# Designing a minibinder for a polymerase beta nucleotidyltransferase domain protein

The target is a polymerase beta nucleotidyltransferase domain-containing protein from Gammaproteobacteria.

Target sequence: MSATVSQQLAKFLTADPGVRLAILFGSAAGKEPLRVDSDVDIAVARAGPLGAADKLALMDALAGITGRPVDVVDLLTAGEPLRGEILTKGHRLVVRDKALLARLMSRHMCDVADFLPIRNRILEQRRRQANLPQIASTTRNPK

Starting binder sequence: MLIALLRRLHAFIRNGHGDNDDDNDDFFIELFDAYQDAPDNDDPDDEFYERFIRSFVSFARGLRRR

In silico complex, binder last:
């Protein structure tokens, strides 16, 4: 998405004092040109959950800026893997509340840690397969 | 590099900065971003990777208690 549109989004969202965080994510946050039919995805955090009316008002206003449909996600209620995508790959438009951002990032990192035993088991299996003689694959499967 | 990131984390904790909320938030966000930018072919072994993640999460859990 163009830097000018991104700056206009940031300016609009910054003018709303209730917006604690706003993060552009999905294809619009990537380096590649946005496809003509792609929506724009924006995560927003306020003091509490976004109501339906609040979401619709944001979608309307932001679509006026981007010229495209805009999906608004409530960052406070987003779960994994969506929260991880927003935090690790998103383009931050507004960071009014650094403590909230750090707290959301810490929740994501705790989820990463919960999957460490699975990831380590997969990597160990790949390592053992790479080091095994071919004989082991004929009559025994050590893992 | 993950080795450098782990050293930065340990130095930050050793210097007692873990008690200052504003400095902790700034440091955590910076470390989180540096971890995401680390190249996939930066080659710590699996044990070092696991140690880094456990140390980082331990620090992150300290932030959540505030």
């Amino acid at each position: 998405m163009s830097a000018t549109v991104s700056q206009q989004l940031a300016k609009f969202l910054t003018a709303d004092p209730g917006v604690r965080l706003a993060i552009l994510f999905g294809s619009a946050a990537g380096k590649e040109p946005l496809r003509v039919d792609s929506d724009v995805d924006i995560a927003v955090a306020r003091a509490g959950p976004l109501g339906a009316a609040d979401k619709l008002a944001l979608m309307d206003a932001l679509a006026g800026i981007t010229g495209r449909p805009v999906d608004v996600v409530d960052l406070l209620t987003a779960g994994e893997p969506l929260r991880g995508e927003i935090l690790t790959k998103g383009h931050r438009l507004v960071v009014r509340d650094k403590a909230l951002l750090a707290r959301l990032m810490s929740r994501h990192m705790c989820d990463v840690a919960d999957f460490l035993p699975i990831r380590n088991r997969i990597l160990e299996q790949r390592r053992r397969q790479a080091n095994l003689p071919q004989i082991a694959s004929t009559t025994r499967n050590p893992k | 590099m993950l080795i450098a990131l782990l050293r930065r984390l340990h130095a930050f904790i050793r210097n007692g900065h873990g008690d200052n909320d504003d400095d902790n938030d700034d440091f955590f966000i910076e470390l989180f971003d540096a971890y995401q930018d680390a190249p996939d072919n930066d080659d710590p072994d699996d044990e070092f990777y696991e140690r880094f993640i456990r140390s980082f999460v331990s620090f992150a859990r300290g932030l959540r208690r505030r």

Every structure and binding effect described here is a computed prediction, not a measurement.

## The binder's helices against the target

Trial 1. If the starting binder acquires D33E, which way does binding move?

Prediction: Downward, most likely. D33, in the binder's helix 2, forms a salt bridge with target R92. Glutamate keeps the charge and adds one carbon, yet the variant has no reliably modelled binding pose. The bridge may depend on aspartate's shorter reach. The starting binder remains the working design.

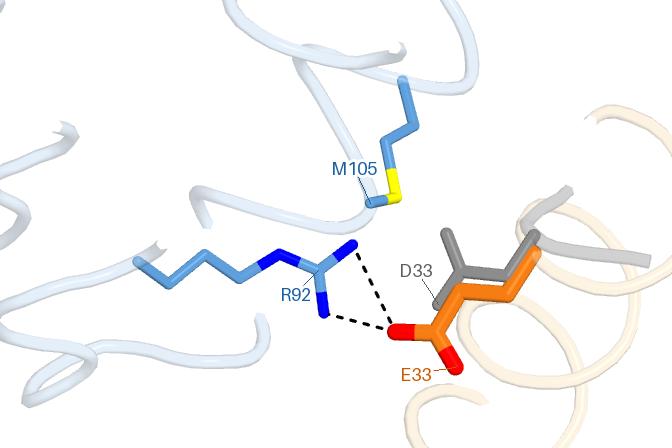
D33E near target R92 and M105, with the old side chain in gray, the new one in orange and target residues in blue. In every panel, a dashed line is a polar contact in that particular model; the description keeps to bonds found in a majority of the models.

Trial 2. What does F32H+F56Y do to the interaction with the target?

Prediction: It loosens the interaction greatly. Binder F32 lies against target L87, T88, M105, H108 and M109, while F56 in helix 3 also meets M109. After the mutations, the binder cannot be placed with confidence. A smaller, polar histidine plausibly suits this largely nonpolar patch poorly, but the trial cannot separate the two changes. Neither is kept.

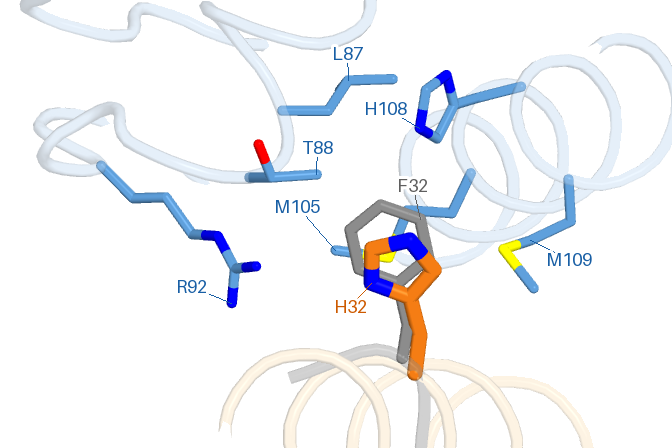
F32H among target L87, T88, R92, M105, H108 and M109.

Trial 3. Does E50Q damage binding to the target?

Prediction: It doesn't; binding improves. E50, in the binder's helix 3, hydrogen-bonds to target N120. Q50 only grazes N120 and L116, while the backbone of binder A60 gains a hydrogen bond to target S106. Glutamine has nearly the same shape without the charge, which may sit more comfortably beside a leucine. E50Q joins the working design.

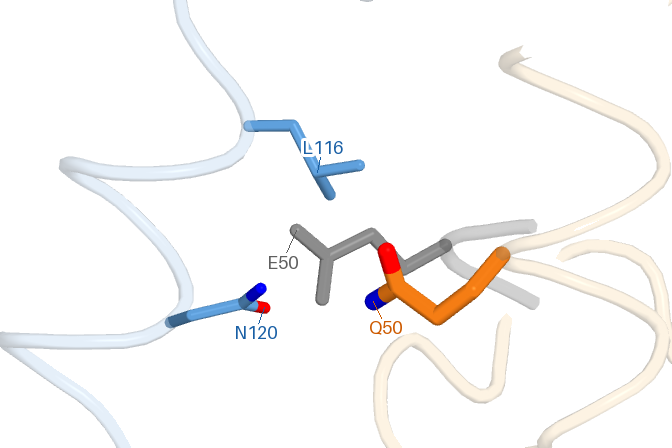
E50Q beside target L116 and N120.

Trial 4. Does the F28R+F32V variant retain, exceed or fall short of the working design's binding?

Prediction: It falls far short. Binder F28 rests on target A102, M105 and S106, next to the patch that F32 covers in helix 2's following turn. With both rings gone, no dependable pose emerges. Arginine brings charge to a mostly nonpolar surface and valine has little reach, so either could be responsible. The pair is dropped.

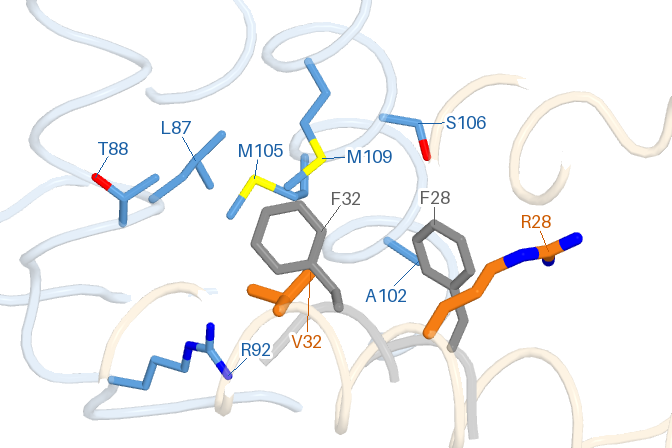
F28R+F32V with target L87, T88, R92, A102, M105, S106 and M109.

## The connecting loop and its flanking helices

Trial 5. Does the binder bind the target better with P44E?

Prediction: No, worse. P44, in the loop between the binder's helices 2 and 3, leans on target R119. E44 makes no lasting contact, even though its charge complements arginine. The pose shifts: binder V57 leaves target A113, and binder A60 and R64 leave S106. Proline's rigidity may help hold the loop and helix 3 in position, and P44 stays.

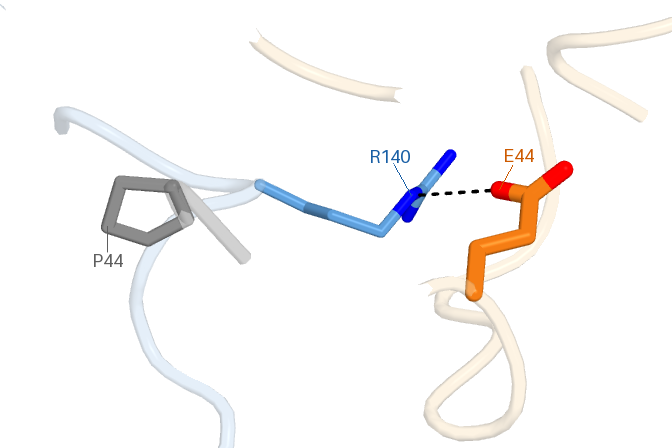
P44E with target R140, the old binder overlaid on the new pose.

Trial 6. Suppose the working design takes on F28W: in which direction does binding go?

Prediction: Probably downward. Binder W28 keeps phenylalanine's contacts with target A102, M105 and S106, reaches M109, and hydrogen-bonds to S106 and the A102 backbone. Meanwhile binder R64 loses touch with S106. The added contacts do not explain the decline, though the larger ring may crowd the site. The mutation is set aside.

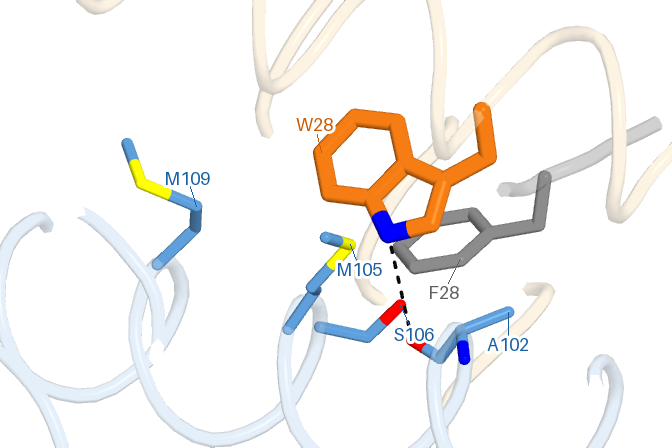
F28W against target A102, M105, S106 and M109.

Trial 7. How does Q36T+G62A affect the interaction with the target?

Prediction: It tightens the interaction. In the binder's helix 2, T36 touches target T88 just as Q36 does. Position 62 in helix 3 has no stable target contact with either residue. Elsewhere, binder D45 gains a salt bridge to target R119, Q50 settles on L116 and I53 reaches V112. Binder D25 loses target A102, V57 loses A113, and the bond from A60 to S106 disappears.

Alanine generally stabilizes a helix relative to glycine, and threonine is less flexible than glutamine, but neither mutation can be credited alone. Both enter the working design.

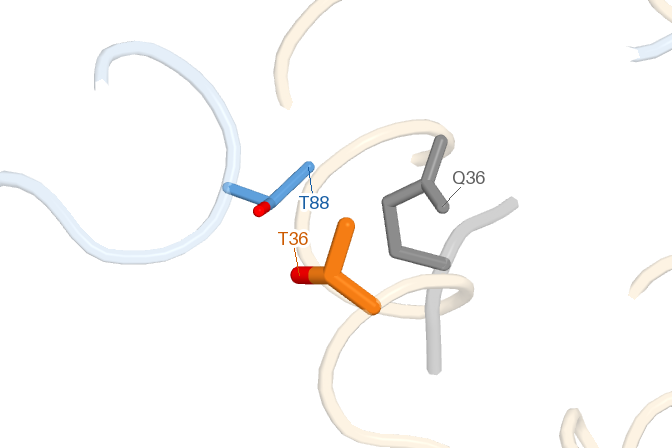
Q36T next to target T88.

## The target helix from K98 to M109

Trial 8. Is F32V+F56W harmful to binding?

Prediction: It is; binding suffers badly. Binder V32 keeps only target M105 from the broad patch that F32 covers. W56 spreads from M109 onto M105 and S106, hydrogen-bonding to the latter. Binder Y35 gains target T88 and I53 gains M109, but F28 and I29 both lose M105, and F28 also loses S106.

A bigger ring on helix 3 apparently cannot make up for a smaller residue on helix 2, and it may do harm of its own. Neither mutation is carried forward.

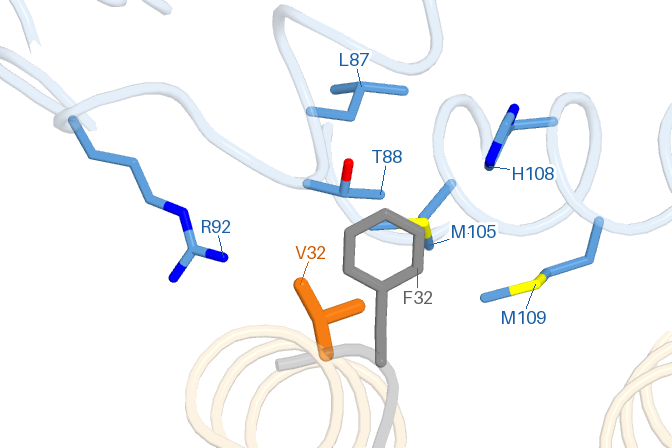
F32V facing target L87, T88, R92, M105, H108 and M109.

Trial 9. Does the F28K variant match, beat or trail the working design in binding?

Prediction: It trails by a wide margin. Binder K28 still touches target A102 and hydrogen-bonds to S106, but gives up M105. Binder D25 regains target A102 and I53 reaches M109, while the salt bridge from D45 to R119 breaks. The likely cost is placing a charge against a largely nonpolar surface. This also suggests that arginine contributes to the outcome of trial 4. F28K is discarded.

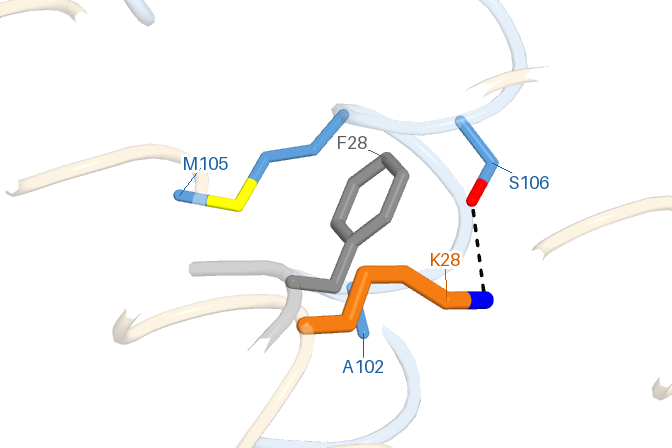
F28K beside target A102, M105 and S106.

Trial 10. Is binding any better with D25A?

Prediction: No, it is worse. D25, early in the binder's helix 2, rests on target A99, whereas A25 touches K98 in a shifted pose. Binder R61 and R64 reach target C110, but D45 loses R119, Q50 loses L116 and I53 loses V112. Aspartate often stabilizes the beginning of a helix, so it may help set the binder's orientation. D25 is retained.

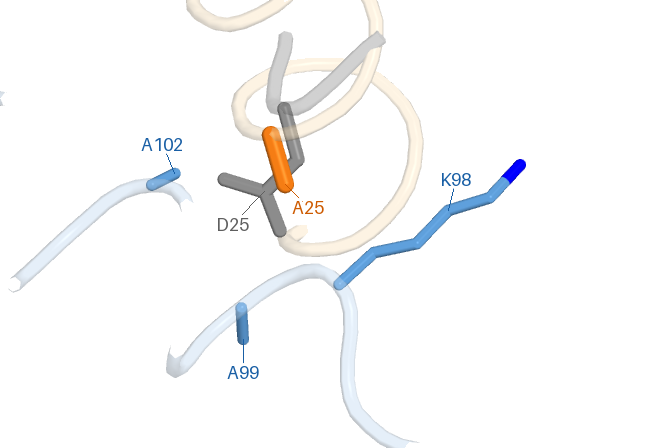
D25A near target K98, A99 and A102.

Trial 11. If the working design acquires F56Y, where does binding head?

Prediction: Upward, most likely. Binder Y56 lies on target M109 as F56 does, with no hydrogen bond to the target evident for its hydroxyl. Around it, binder I53 gains target M109, Y49 gains V112 and D25 regains A102, while F28 comes away from A102, M105 and S106.

The benefit may come from this resettling of the helices. It also points to F32H as the main problem in trial 2, although the surrounding sequence has since changed. F56Y is carried forward.

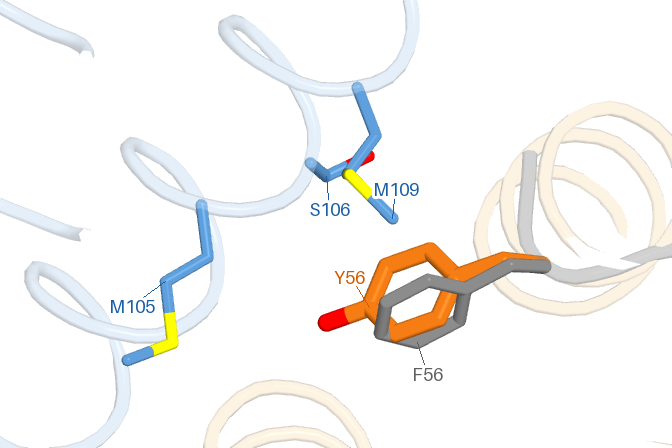
F56Y with target M105, S106 and M109, the old binder overlaid on the new pose.

## Around target L116, R119 and N120

Trial 12. What effect does D46E have on the interaction?

Prediction: It loosens the interaction. In the working design, loop residue D46 has no persistent target contact. The longer E46 forms a salt bridge with target R119 and touches L123, while binder Y49 moves from target V112 to R119. An exposed salt bridge may be worth less than the nonpolar contact it displaces. D46 stays.

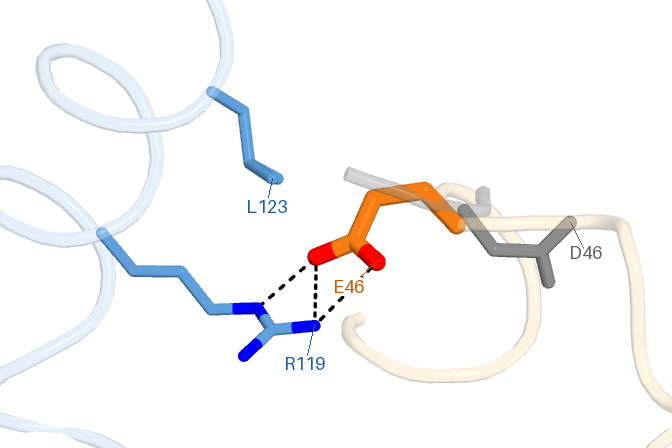
D46E by target R119 and L123.

Trial 13. Does Q50S impair binding?

Prediction: It does; binding weakens. Binder S50 keeps contact with target L116 and restores a hydrogen bond to N120, and binder Y49 gains target R119. These contacts do not account for the loss. Both glutamate and serine bond to N120, yet both are predicted to bind less well than glutamine, so a longer, neutral side chain may matter more than that bond. Q50 is kept.

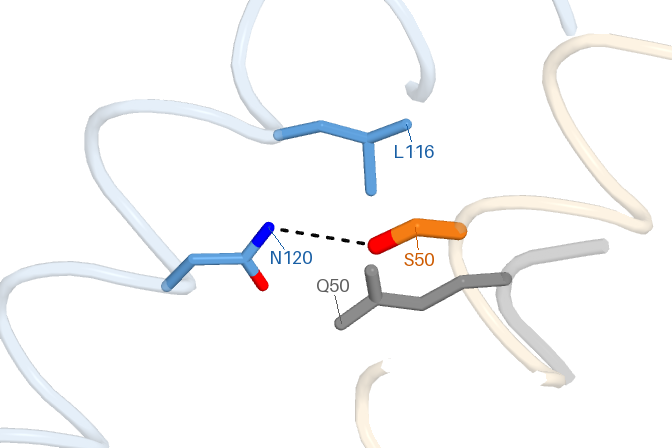
Q50S alongside target L116 and N120.

Trial 14. Does the E47W variant retain, exceed or fall short of the working design's binding?

Prediction: It falls short. E47, at the start of the binder's helix 3, has no regular partner on the target, and W47 merely brushes N141 in the target's tail. Binder D46 gains a salt bridge to target R119, but Y49 again loses V112. The large ring finds little to bury itself against, and the exchange of contacts resembles trial 12. E47W is not adopted.

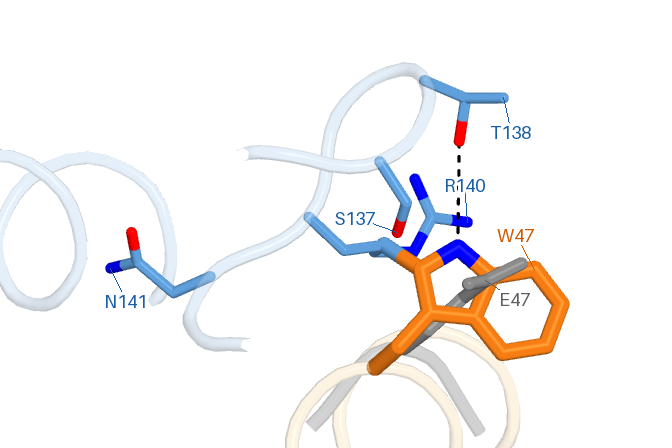
E47W near target S137, T138, R140 and N141.

## The rim and the helix 3 face

Trial 15. Does the binder hold the target better with F28L?

Prediction: Yes, better. Since the arrival of Y56, binder F28 has no consistent target contact. L28 restores contact with target A102. Leucine is nonpolar, unlike lysine or arginine, and more compact than phenylalanine or tryptophan, so it plausibly fits the space now available. That advantage may depend on Y56. F28L joins the working design.

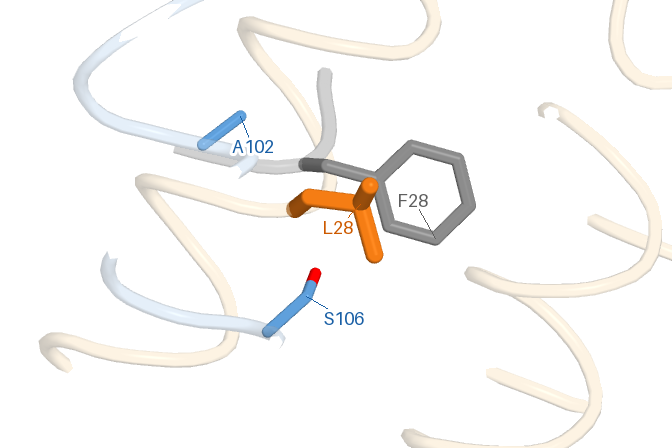
F28L next to target A102 and S106.

Trial 16. Were the working design to acquire H17N, which way would binding move?

Prediction: Probably nowhere; it stays flat. Position 17 lies in a binder loop, and neither histidine nor asparagine engages the target there. A new contact between binder R54 and target R121 brings no clear benefit. Little change is expected from a polar swap away from the interface, and H17 remains.

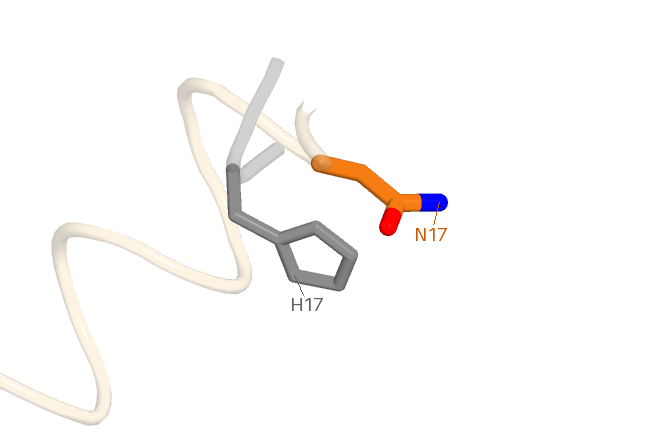
H17N, with no target residue close enough to be drawn.

Trial 17. What does D45Q do to the interaction with the target?

Prediction: Nothing notable; the interaction holds. Binder loop residue D45 now only skims target P117 and R119, and Q45 only skims P117. The earlier salt bridge is already absent, which probably explains why removing the charge costs so little. The working design keeps D45.

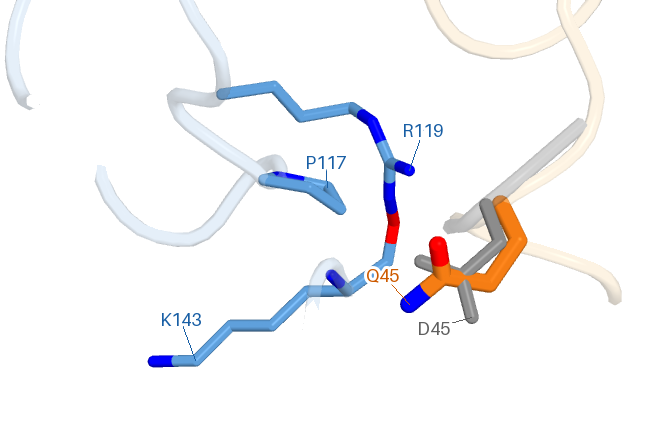
D45Q near target P117, R119 and K143.

Trial 18. Does I53V damage binding to the target?

Prediction: It doesn't; binding is stable. In the binder's helix 3, I53 nestles against target M109, V112, A113 and L116, and V53 reaches the same residues. Valine keeps the branched, nonpolar character with one carbon fewer, which appears sufficient. With no clear gain, I53 stays.

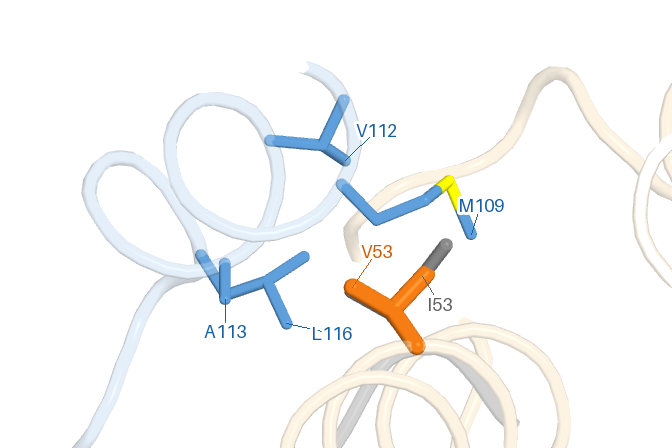
I53V against target M109, V112, A113 and L116.

## What this target wants from a binder

The best design carries F28L+Q36T+E50Q+F56Y+G62A. It has a confidently modelled interface and is predicted to bind far better than the starting binder.

Final binder sequence: MLIALLRRLHAFIRNGHGDNDDDNDDFLIELFDAYTDAPDNDDPDDEFYQRFIRSYVSFARALRRR

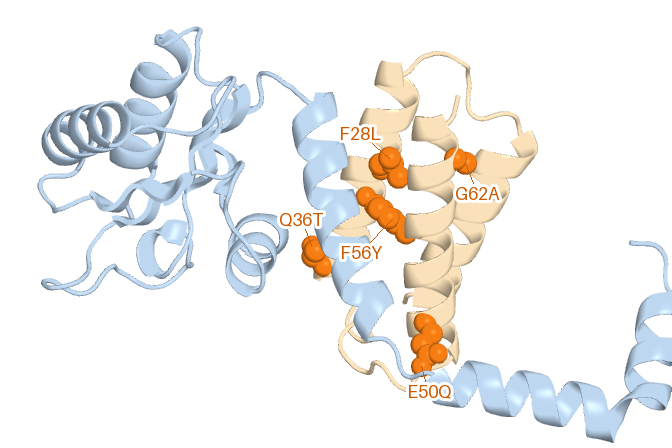
The final complex, with the target in pale blue, the binder in pale orange and side chains that differ from the start as orange spheres.

The predictions favor two binder helices covering the nonpolar surface around target M105 and M109. On helix 2, F32 spans target L87, T88, M105, H108 and M109, supported by I29, Y35 and T36. Every variant that replaces F32 is predicted to bind far worse, though each carries a second mutation. Position 28 favors a medium nonpolar side chain against target A102, at least alongside Y56.

On helix 3, the predictions favor tyrosine at 56 against target M109, a branched nonpolar residue at 53, and glutamine at 50 beside target L116. Binder Y49, F52, R54 and V57 complete this face. At the edge, binder D26 and D33 pair with target K98 and R92. Position 33 favors aspartate over glutamate, and D25 and P44 appear to steady the pose. Positions 17 and 45 tolerate the polar swaps tried.

The predictions argue against positive charge or tryptophan at binder position 28, a smaller residue at 32, and peripheral changes that draw Y49 off target V112. An extra hydrogen bond or salt bridge is not enough by itself: several variants gain one and are still predicted to bind less well.